Nanobody Substitutions Against a Winged Helix-Turn-Helix Protein

Our target was a winged helix-turn-helix domain-containing protein from Bacteroidales, possibly a single domain of the full protein.

Here is its sequence: MNRNEIGVNAGKVWQLLSNNEKWSYGLLKRKSGLKDKELGAALGWLSRESKIEFDQCDEELYVYLCVNVYIG

The binder was a nanobody, which started out as: EVQLVESGGGVVQPGRSLRLSCAASGFTISNYVLHWVRQAPGKGLEWIGWIFLDGNTNYNPSLKSLVTISRDDSTNTLYLQMNSLRAEDTAIYYCARWDFGGPGNEPDYWGKGTLVTVSS

In silico complex, binder last:
Amino acid sequence: MNRNEIGVNAGKVWQLLSNNEKWSYGLLKRKSGLKDKELGAALGWLSRESKIEFDQCDEELYVYLCVNVYIG
Amino acid sequence: EVQLVESGGGVVQPGRSLRLSCAASGFTISNYVLHWVRQAPGKGLEWIGWIFLDGNTNYNPSLKSLVTISRDDSTNTLYLQMNSLRAEDTAIYYCARWDFGGPGNEPDYWGKGTLVTVSS
């Protein structure tokens, strides 16, 4: 896994999140098709670039975009 | 220098189709997210859709059946195909660039726009 692959995977995850809803980690994993290490790296990159927030609720981690985008 | 130049606007009859172009220079379009946005007279900006680095597209749900975004990497050009045009599609149409690799979620460069008028 290299920097380019992390960026591509970050793009896949961002596109899923662009409906402006909160997504559980499990749902993101299933819909993205990414393994845990790939998804974790993508989420780390998105978080570092100020694109997403995390919300821990009970046993579930939720992810969503920091700012609403104008896309469905 | 980064530039985006829209073209292909003009007067078109209702029910017809029109293809707009956005010629990009100073950067490679496949490395960026590209947007189409429009502004009808006296209205705010309305997002049309985007094409991501990998070629995937997403559209405003209200326009999804009427528009198609594509790009030609060999000519560094973005396209907007619009079908079944109606008077309410009269607007200035802009293309915009977003650096997904940079911080945040907002476009950094905009074209000057091209006017489309749908009139009998």

We will number residues sequentially along each chain, with no antibody numbering scheme. The site on the target included a helical stretch bearing A10, G11, W14, Q15 and S18, further helical residues W45, L46 and E49, and loop residues such as K51 and Y70. It therefore offered a mixture of aromatic rings, small residues and polar groups.

In the starting design, the nanobody's CDR2 lay against target G11, W14 and Q15. Its CDR3 reached from target A10 and W14 across to W45, E49 and K51, while its framework met target Y70. Every structure here, and every gain, loss or tie in binding, was estimated by computer rather than measured.

1. The first design changed W to Y at position 50, in the nanobody's CDR2, and was predicted to bind far more weakly than the start. The tryptophan had rested against target W14 and Q15, whereas the tyrosine variant could not be placed reliably on the target. Perhaps, in this particular sequence, the interface depended on the broader ring. The starting design stayed in place.

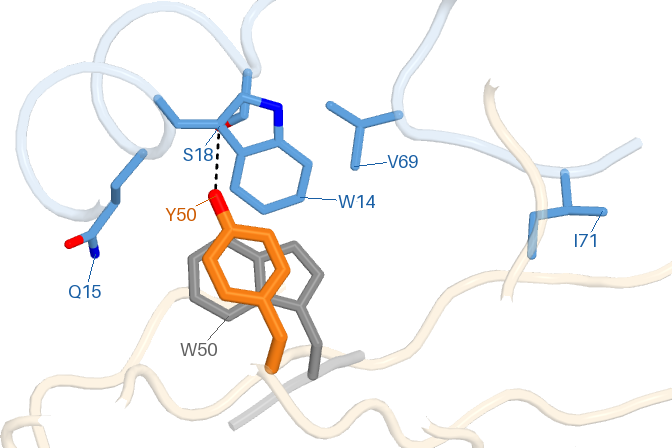
W to Y at nanobody position 50, with the old side chain in gray, the new one in orange, and target residues, including W14, Q15 and S18, in blue. Here and below, any dashes link polar atoms that lie close in one sampled model; some don't hold up in repeat predictions, and the text doesn't count them.

2. With P to L at position 103, in CDR3, predicted affinity fell steeply below that of the start. The proline had only grazed target E49 and K51, yet leucine left the binding arrangement uncertain. Such slight contacts hardly explained the result. Proline restricts the backbone, so it may have helped to shape the loop, and it was retained.

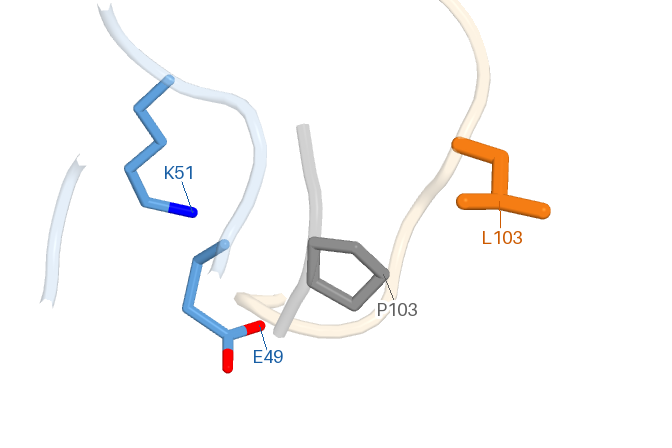
P to L at position 103, with the variant overlaid on the earlier design's pose beside target E49 and K51.

3. Next door in CDR3, G to Y at position 104 came out far behind the start in the prediction. The glycine's backbone had hydrogen-bonded to the backbone of target E49 and also to target K51. With tyrosine, no dependable complex emerged. Glycine can adopt angles that other residues find difficult, and this close approach probably left little room for a large ring.

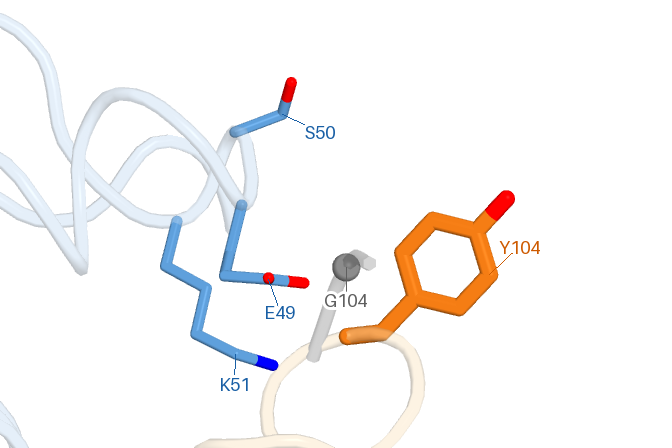
G to Y at position 104, shown with target E49, S50 and K51.

4. Changing G to F at position 101, also in CDR3, was predicted to boost binding over the start. Glycine had made only glancing contact with target W45 and E49, but phenylalanine settled against W45. Covering that tryptophan with another nonpolar ring was a plausible source of the gain. Elsewhere, nanobody H35 came into contact with target I71, and the backbone of nanobody N105 formed a hydrogen bond to target N68. This became the best design so far, and F101 was carried forward.

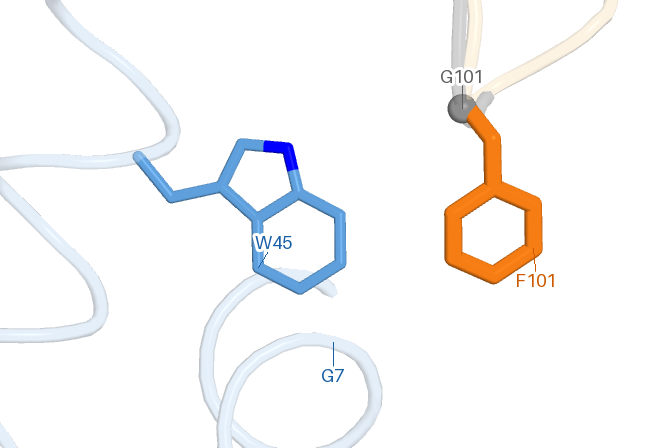
G to F at position 101, shown with target G7 and W45.

5. On that new background, G to Q at position 102 made predicted binding much weaker. This CDR3 glycine had used its backbone to hydrogen-bond with target K51, and the glutamine variant had no convincing fit. Although glutamine can form hydrogen bonds of its own, adding a side chain may have disturbed the turn that presented the backbone to the lysine. Glycine stayed.

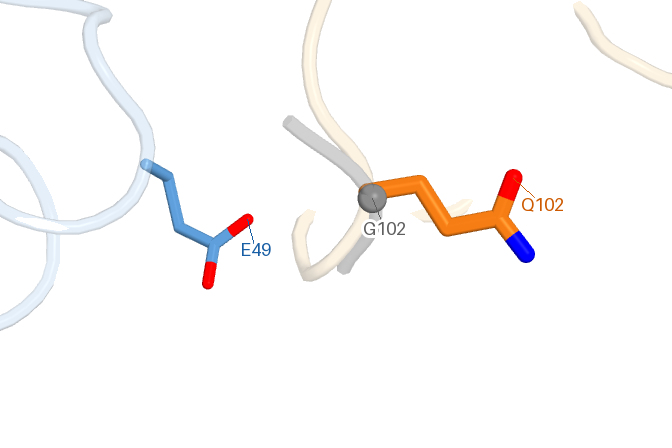
G to Q at position 102, shown with target E49.

6. Farther along CDR3, P to N at position 107 finished far behind the best design so far in the prediction. The proline had no consistent contact with the target, and the variant's placement was unresolved, so contacts offered no explanation. One possibility was that the rigid proline supported the loop from outside the interface.

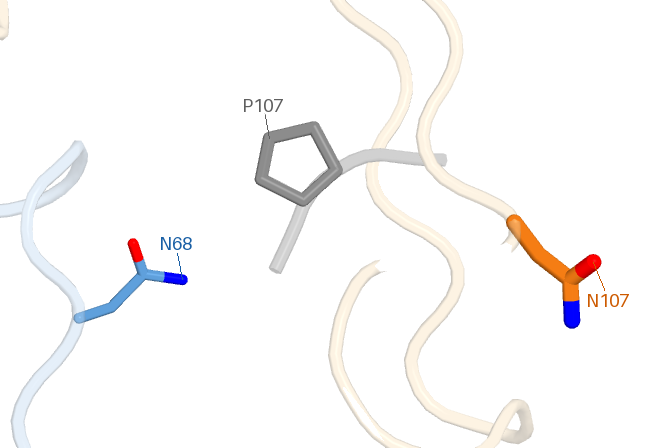
P to N at position 107, with the variant superimposed on the earlier design's pose and target N68 drawn.

7. Substituting F to H at position 101 was predicted to diminish binding greatly. Where phenylalanine had leaned on target W45, histidine merely brushed target E49. The contact between nanobody H35 and target I71 also disappeared, as did the hydrogen bond from the nanobody's N105 backbone to target N68. Histidine is aromatic, but it is smaller and more polar, which likely made it a poorer partner for the tryptophan. We continue with F101.

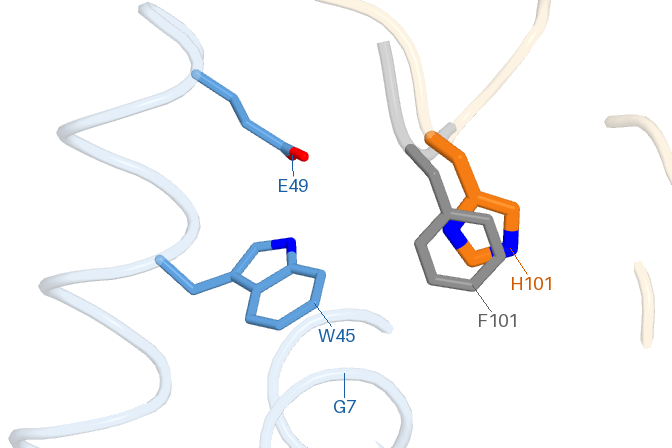
F to H at position 101, shown with target G7, W45 and E49.

8. Back in CDR2, the design with F to V at position 52 was predicted to bind much more weakly than the best design so far. Phenylalanine had covered target G11, W14 and Q15, while valine gave no trustworthy model of the complex. A glycine in a helix leaves a shallow hollow among its larger neighbors, and valine may have been too short to fill the one at G11.

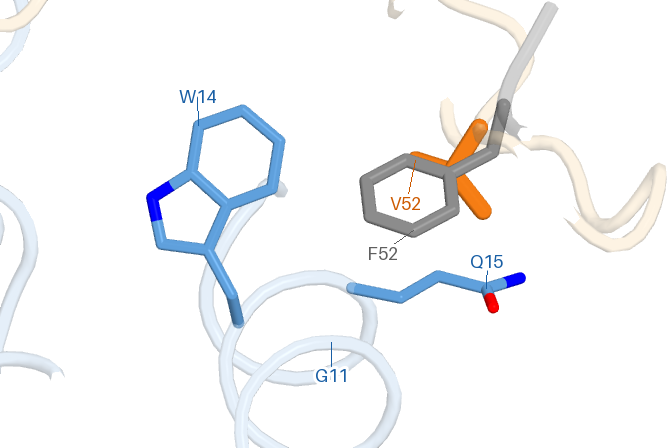
F to V at position 52, shown with target G11, W14 and Q15.

9. After F to W at position 100, in CDR3, predicted affinity fell sharply. The phenylalanine had nestled among target A10, G11, W14, L46 and K51, with its backbone hydrogen-bonded to K51. The tryptophan variant could not be positioned with any certainty. This suggested a snug, largely nonpolar pocket that accommodated a phenyl ring but not the bulkier indole. F100 remained.

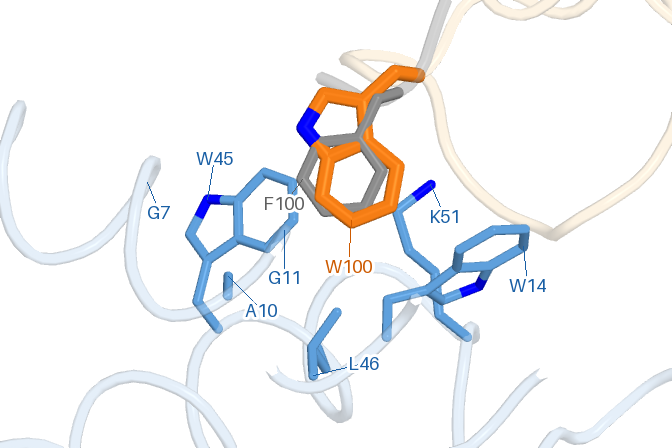
F to W at position 100, among target residues including A10, G11, W14, L46 and K51.

10. The CDR3 substitution N to P at position 105 left predicted binding far weaker than in the best design so far. Asparagine had hydrogen-bonded to target W14 and the backbone of target K51, lain against that lysine, and bonded through its own backbone to target N68. No reliable arrangement was obtained with proline. It lacks both the side-chain amide and the backbone NH, so it probably could not sustain this network.

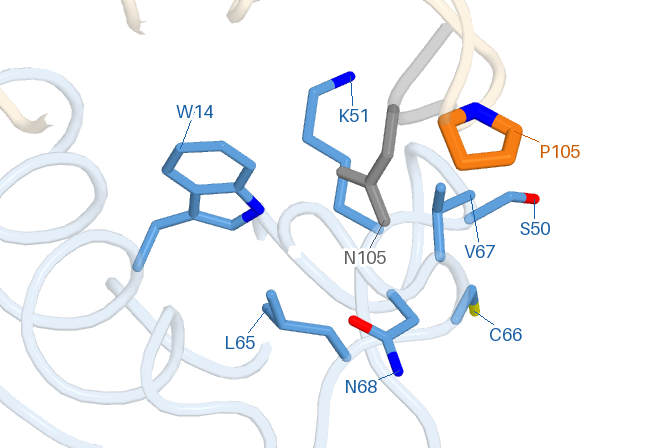
N to P at position 105, with target residues including W14, K51 and N68.

11. A design carrying F to A at position 52 came out far behind in the prediction. The CDR2 ring that had spanned target G11, W14 and Q15 was cut back to a methyl group, and the nanobody's position became uncertain. As with valine, the loss of nonpolar surface against the helix was a likely cause.

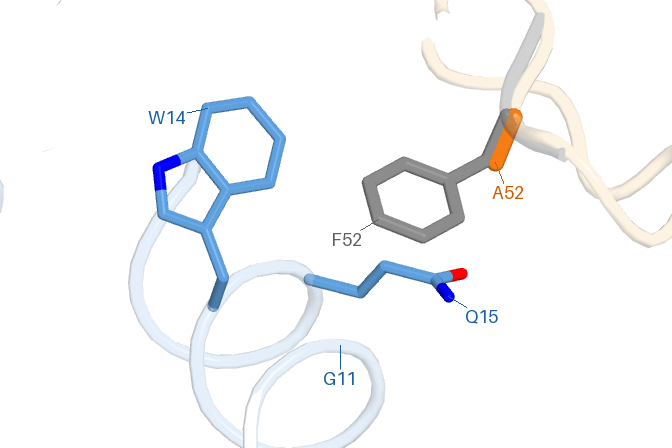
F to A at position 52, with the variant overlaid on the earlier design's pose near target G11, W14 and Q15.

12. With F to I at position 52, predicted affinity again fell a long way. Isoleucine offered more hydrophobic bulk than valine or alanine, but produced no credible fit to replace the ring's contacts with target G11, W14 and Q15. Taken together, these variants suggested that hydrophobicity alone was insufficient, and that the reach and flat face of phenylalanine mattered. F52 was kept.

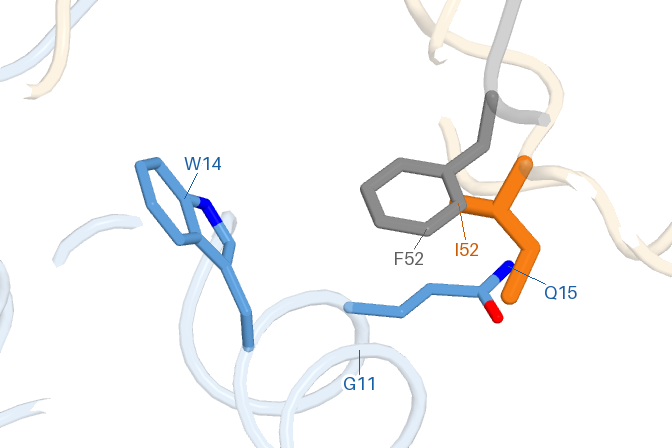
F to I at position 52, shown with target G11, W14 and Q15.

13. Changing N to H at position 105 was predicted to diminish binding severely. Asparagine's hydrogen bonds had linked CDR3 to target W14, K51 and N68, and the histidine variant yielded no well-defined complex. Histidine can both donate and accept hydrogen bonds, but its ring is larger and may have held those groups in unsuitable places.

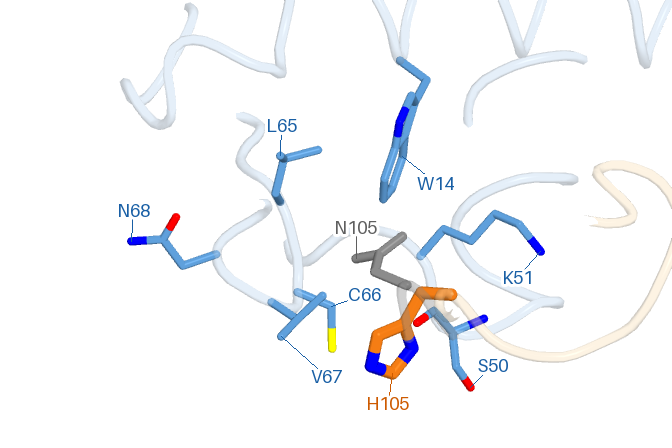
N to H at position 105, with target residues including W14, S50, K51 and N68.

14. Predicted binding was also much weaker for N to D at position 105. Aspartate nearly matches asparagine in shape, yet this variant too lacked a dependable placement. Its charged side chain normally cannot donate a hydrogen bond, as asparagine presumably did to the backbone of target K51. All three replacements pointed to a need for a compact, neutral amide beside target W14 and K51, and N105 stayed.

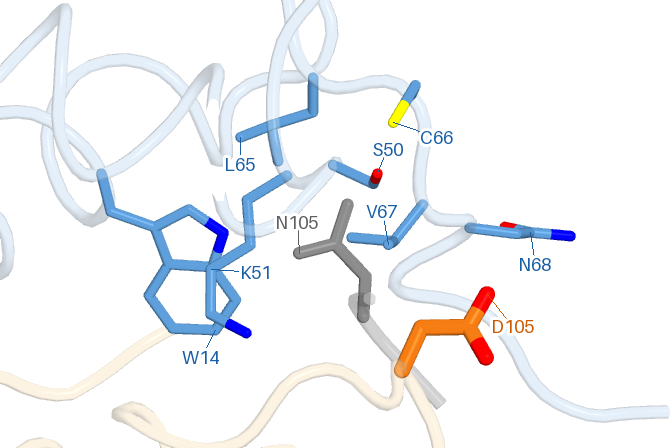
N to D at position 105, with target residues including W14, K51, L65 and N68.

15. With W to Y at position 98, in CDR3, predicted affinity rose above that of the best design so far. Tryptophan had pressed against target W14 and K51. Tyrosine kept the contact with W14 and made a hydrogen bond to K51, so its ring and hydroxyl seemed well matched to this aromatic and charged pair. The contact of nanobody H35 with target I71 was lost, along with the backbone bond from nanobody N105 to target N68, suggesting that neither was essential. Y98 was carried forward with F101.

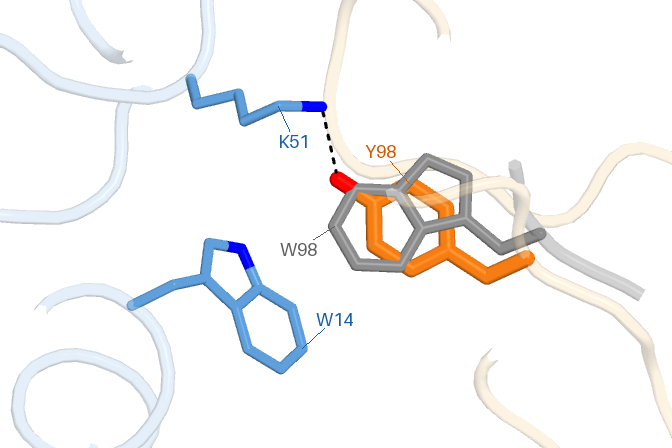
W to Y at position 98, shown with target W14 and K51.

16. On that background, the design with W to Y at position 50 was predicted to bind more tightly, and it became the best design so far. By then, the CDR2 tryptophan lay against target W14, Q15 and S18 and hydrogen-bonded to S18. Tyrosine preserved all of this, so the contacts alone did not explain the gain. Recall that the same substitution had come out far behind in the prediction for design 1. With Y98 and F101 both present, the nanobody may have sat a little differently, in a way that suited the smaller ring, though we cannot assign that effect to either residue alone.

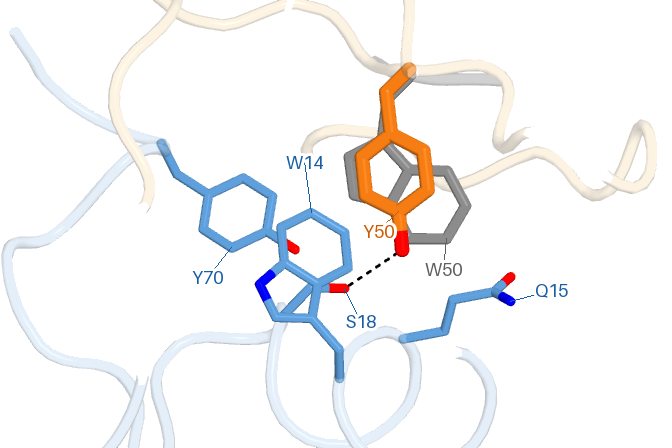
W to Y at position 50, shown with target W14, Q15, S18 and Y70.

17. The substitution Y to M at position 50 came out behind in the prediction, though less dramatically than the earlier setbacks. Methionine still touched target W14, Q15 and S18, but the hydrogen bond to S18 was gone. Elsewhere, nanobody V33 met target W14, nanobody W47 met target N19, and nanobody N58 hydrogen-bonded to the backbone of target Q15. These additions apparently did not compensate for exchanging a rigid, hydroxyl-bearing ring for a flexible chain. Y50 was retained.

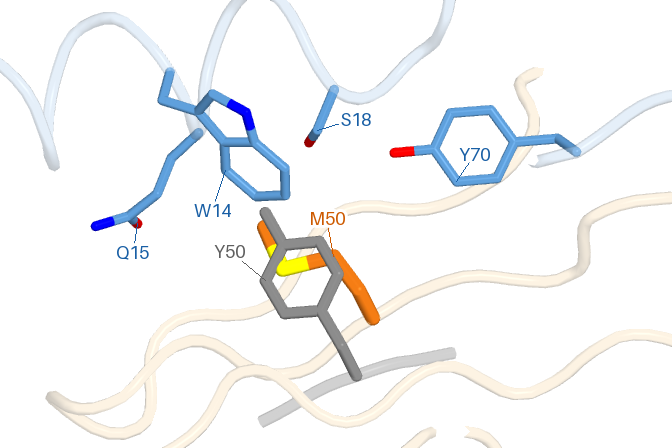
Y to M at position 50, shown with target W14, Q15, S18 and Y70.

The best overall was design 16, which combined Y50, Y98 and F101. It came out far ahead of the start in the prediction, and its interface was modelled with confidence.

Its sequence was: EVQLVESGGGVVQPGRSLRLSCAASGFTISNYVLHWVRQAPGKGLEWIGYIFLDGNTNYNPSLKSLVTISRDDSTNTLYLQMNSLRAEDTAIYYCARYDFFGPGNEPDYWGKGTLVTVSS

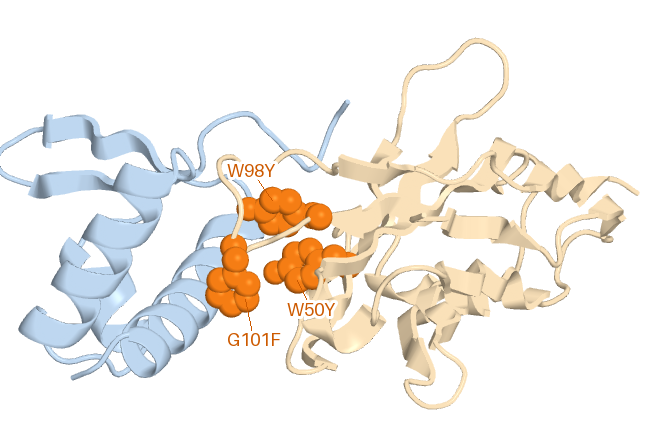
The whole final complex, with the target in pale blue, the nanobody in pale orange, and side chains that differ from the start as orange spheres.

So what did this target want from a binder? The predictions favored aromatic side chains of particular sizes around target W14. In CDR2, that meant phenylalanine at position 52 over target G11, W14 and Q15, and tyrosine at position 50 hydrogen-bonding to target S18, a preference seen with nanobody Y98 and F101 in place. In CDR3, it meant tyrosine at 98 bridging target W14 and K51, phenylalanine at 100 in the pocket, and phenylalanine at 101 against target W45. Around this core, nanobody N58 bonded to target S18, while framework L45 and W47 met target G72 and Y70, respectively.

The predictions also favored a CDR3 able to hydrogen-bond closely around target K51, with glycines at 102 and 104, asparagine at 105, and prolines at 103 and 107 that probably held its shape. They argued against bulky replacements for those glycines, removing the prolines, or exchanging the asparagine even for a near match. They likewise disfavored aliphatic side chains at 52, a larger ring at 100, a smaller polar ring at 101, and methionine at 50.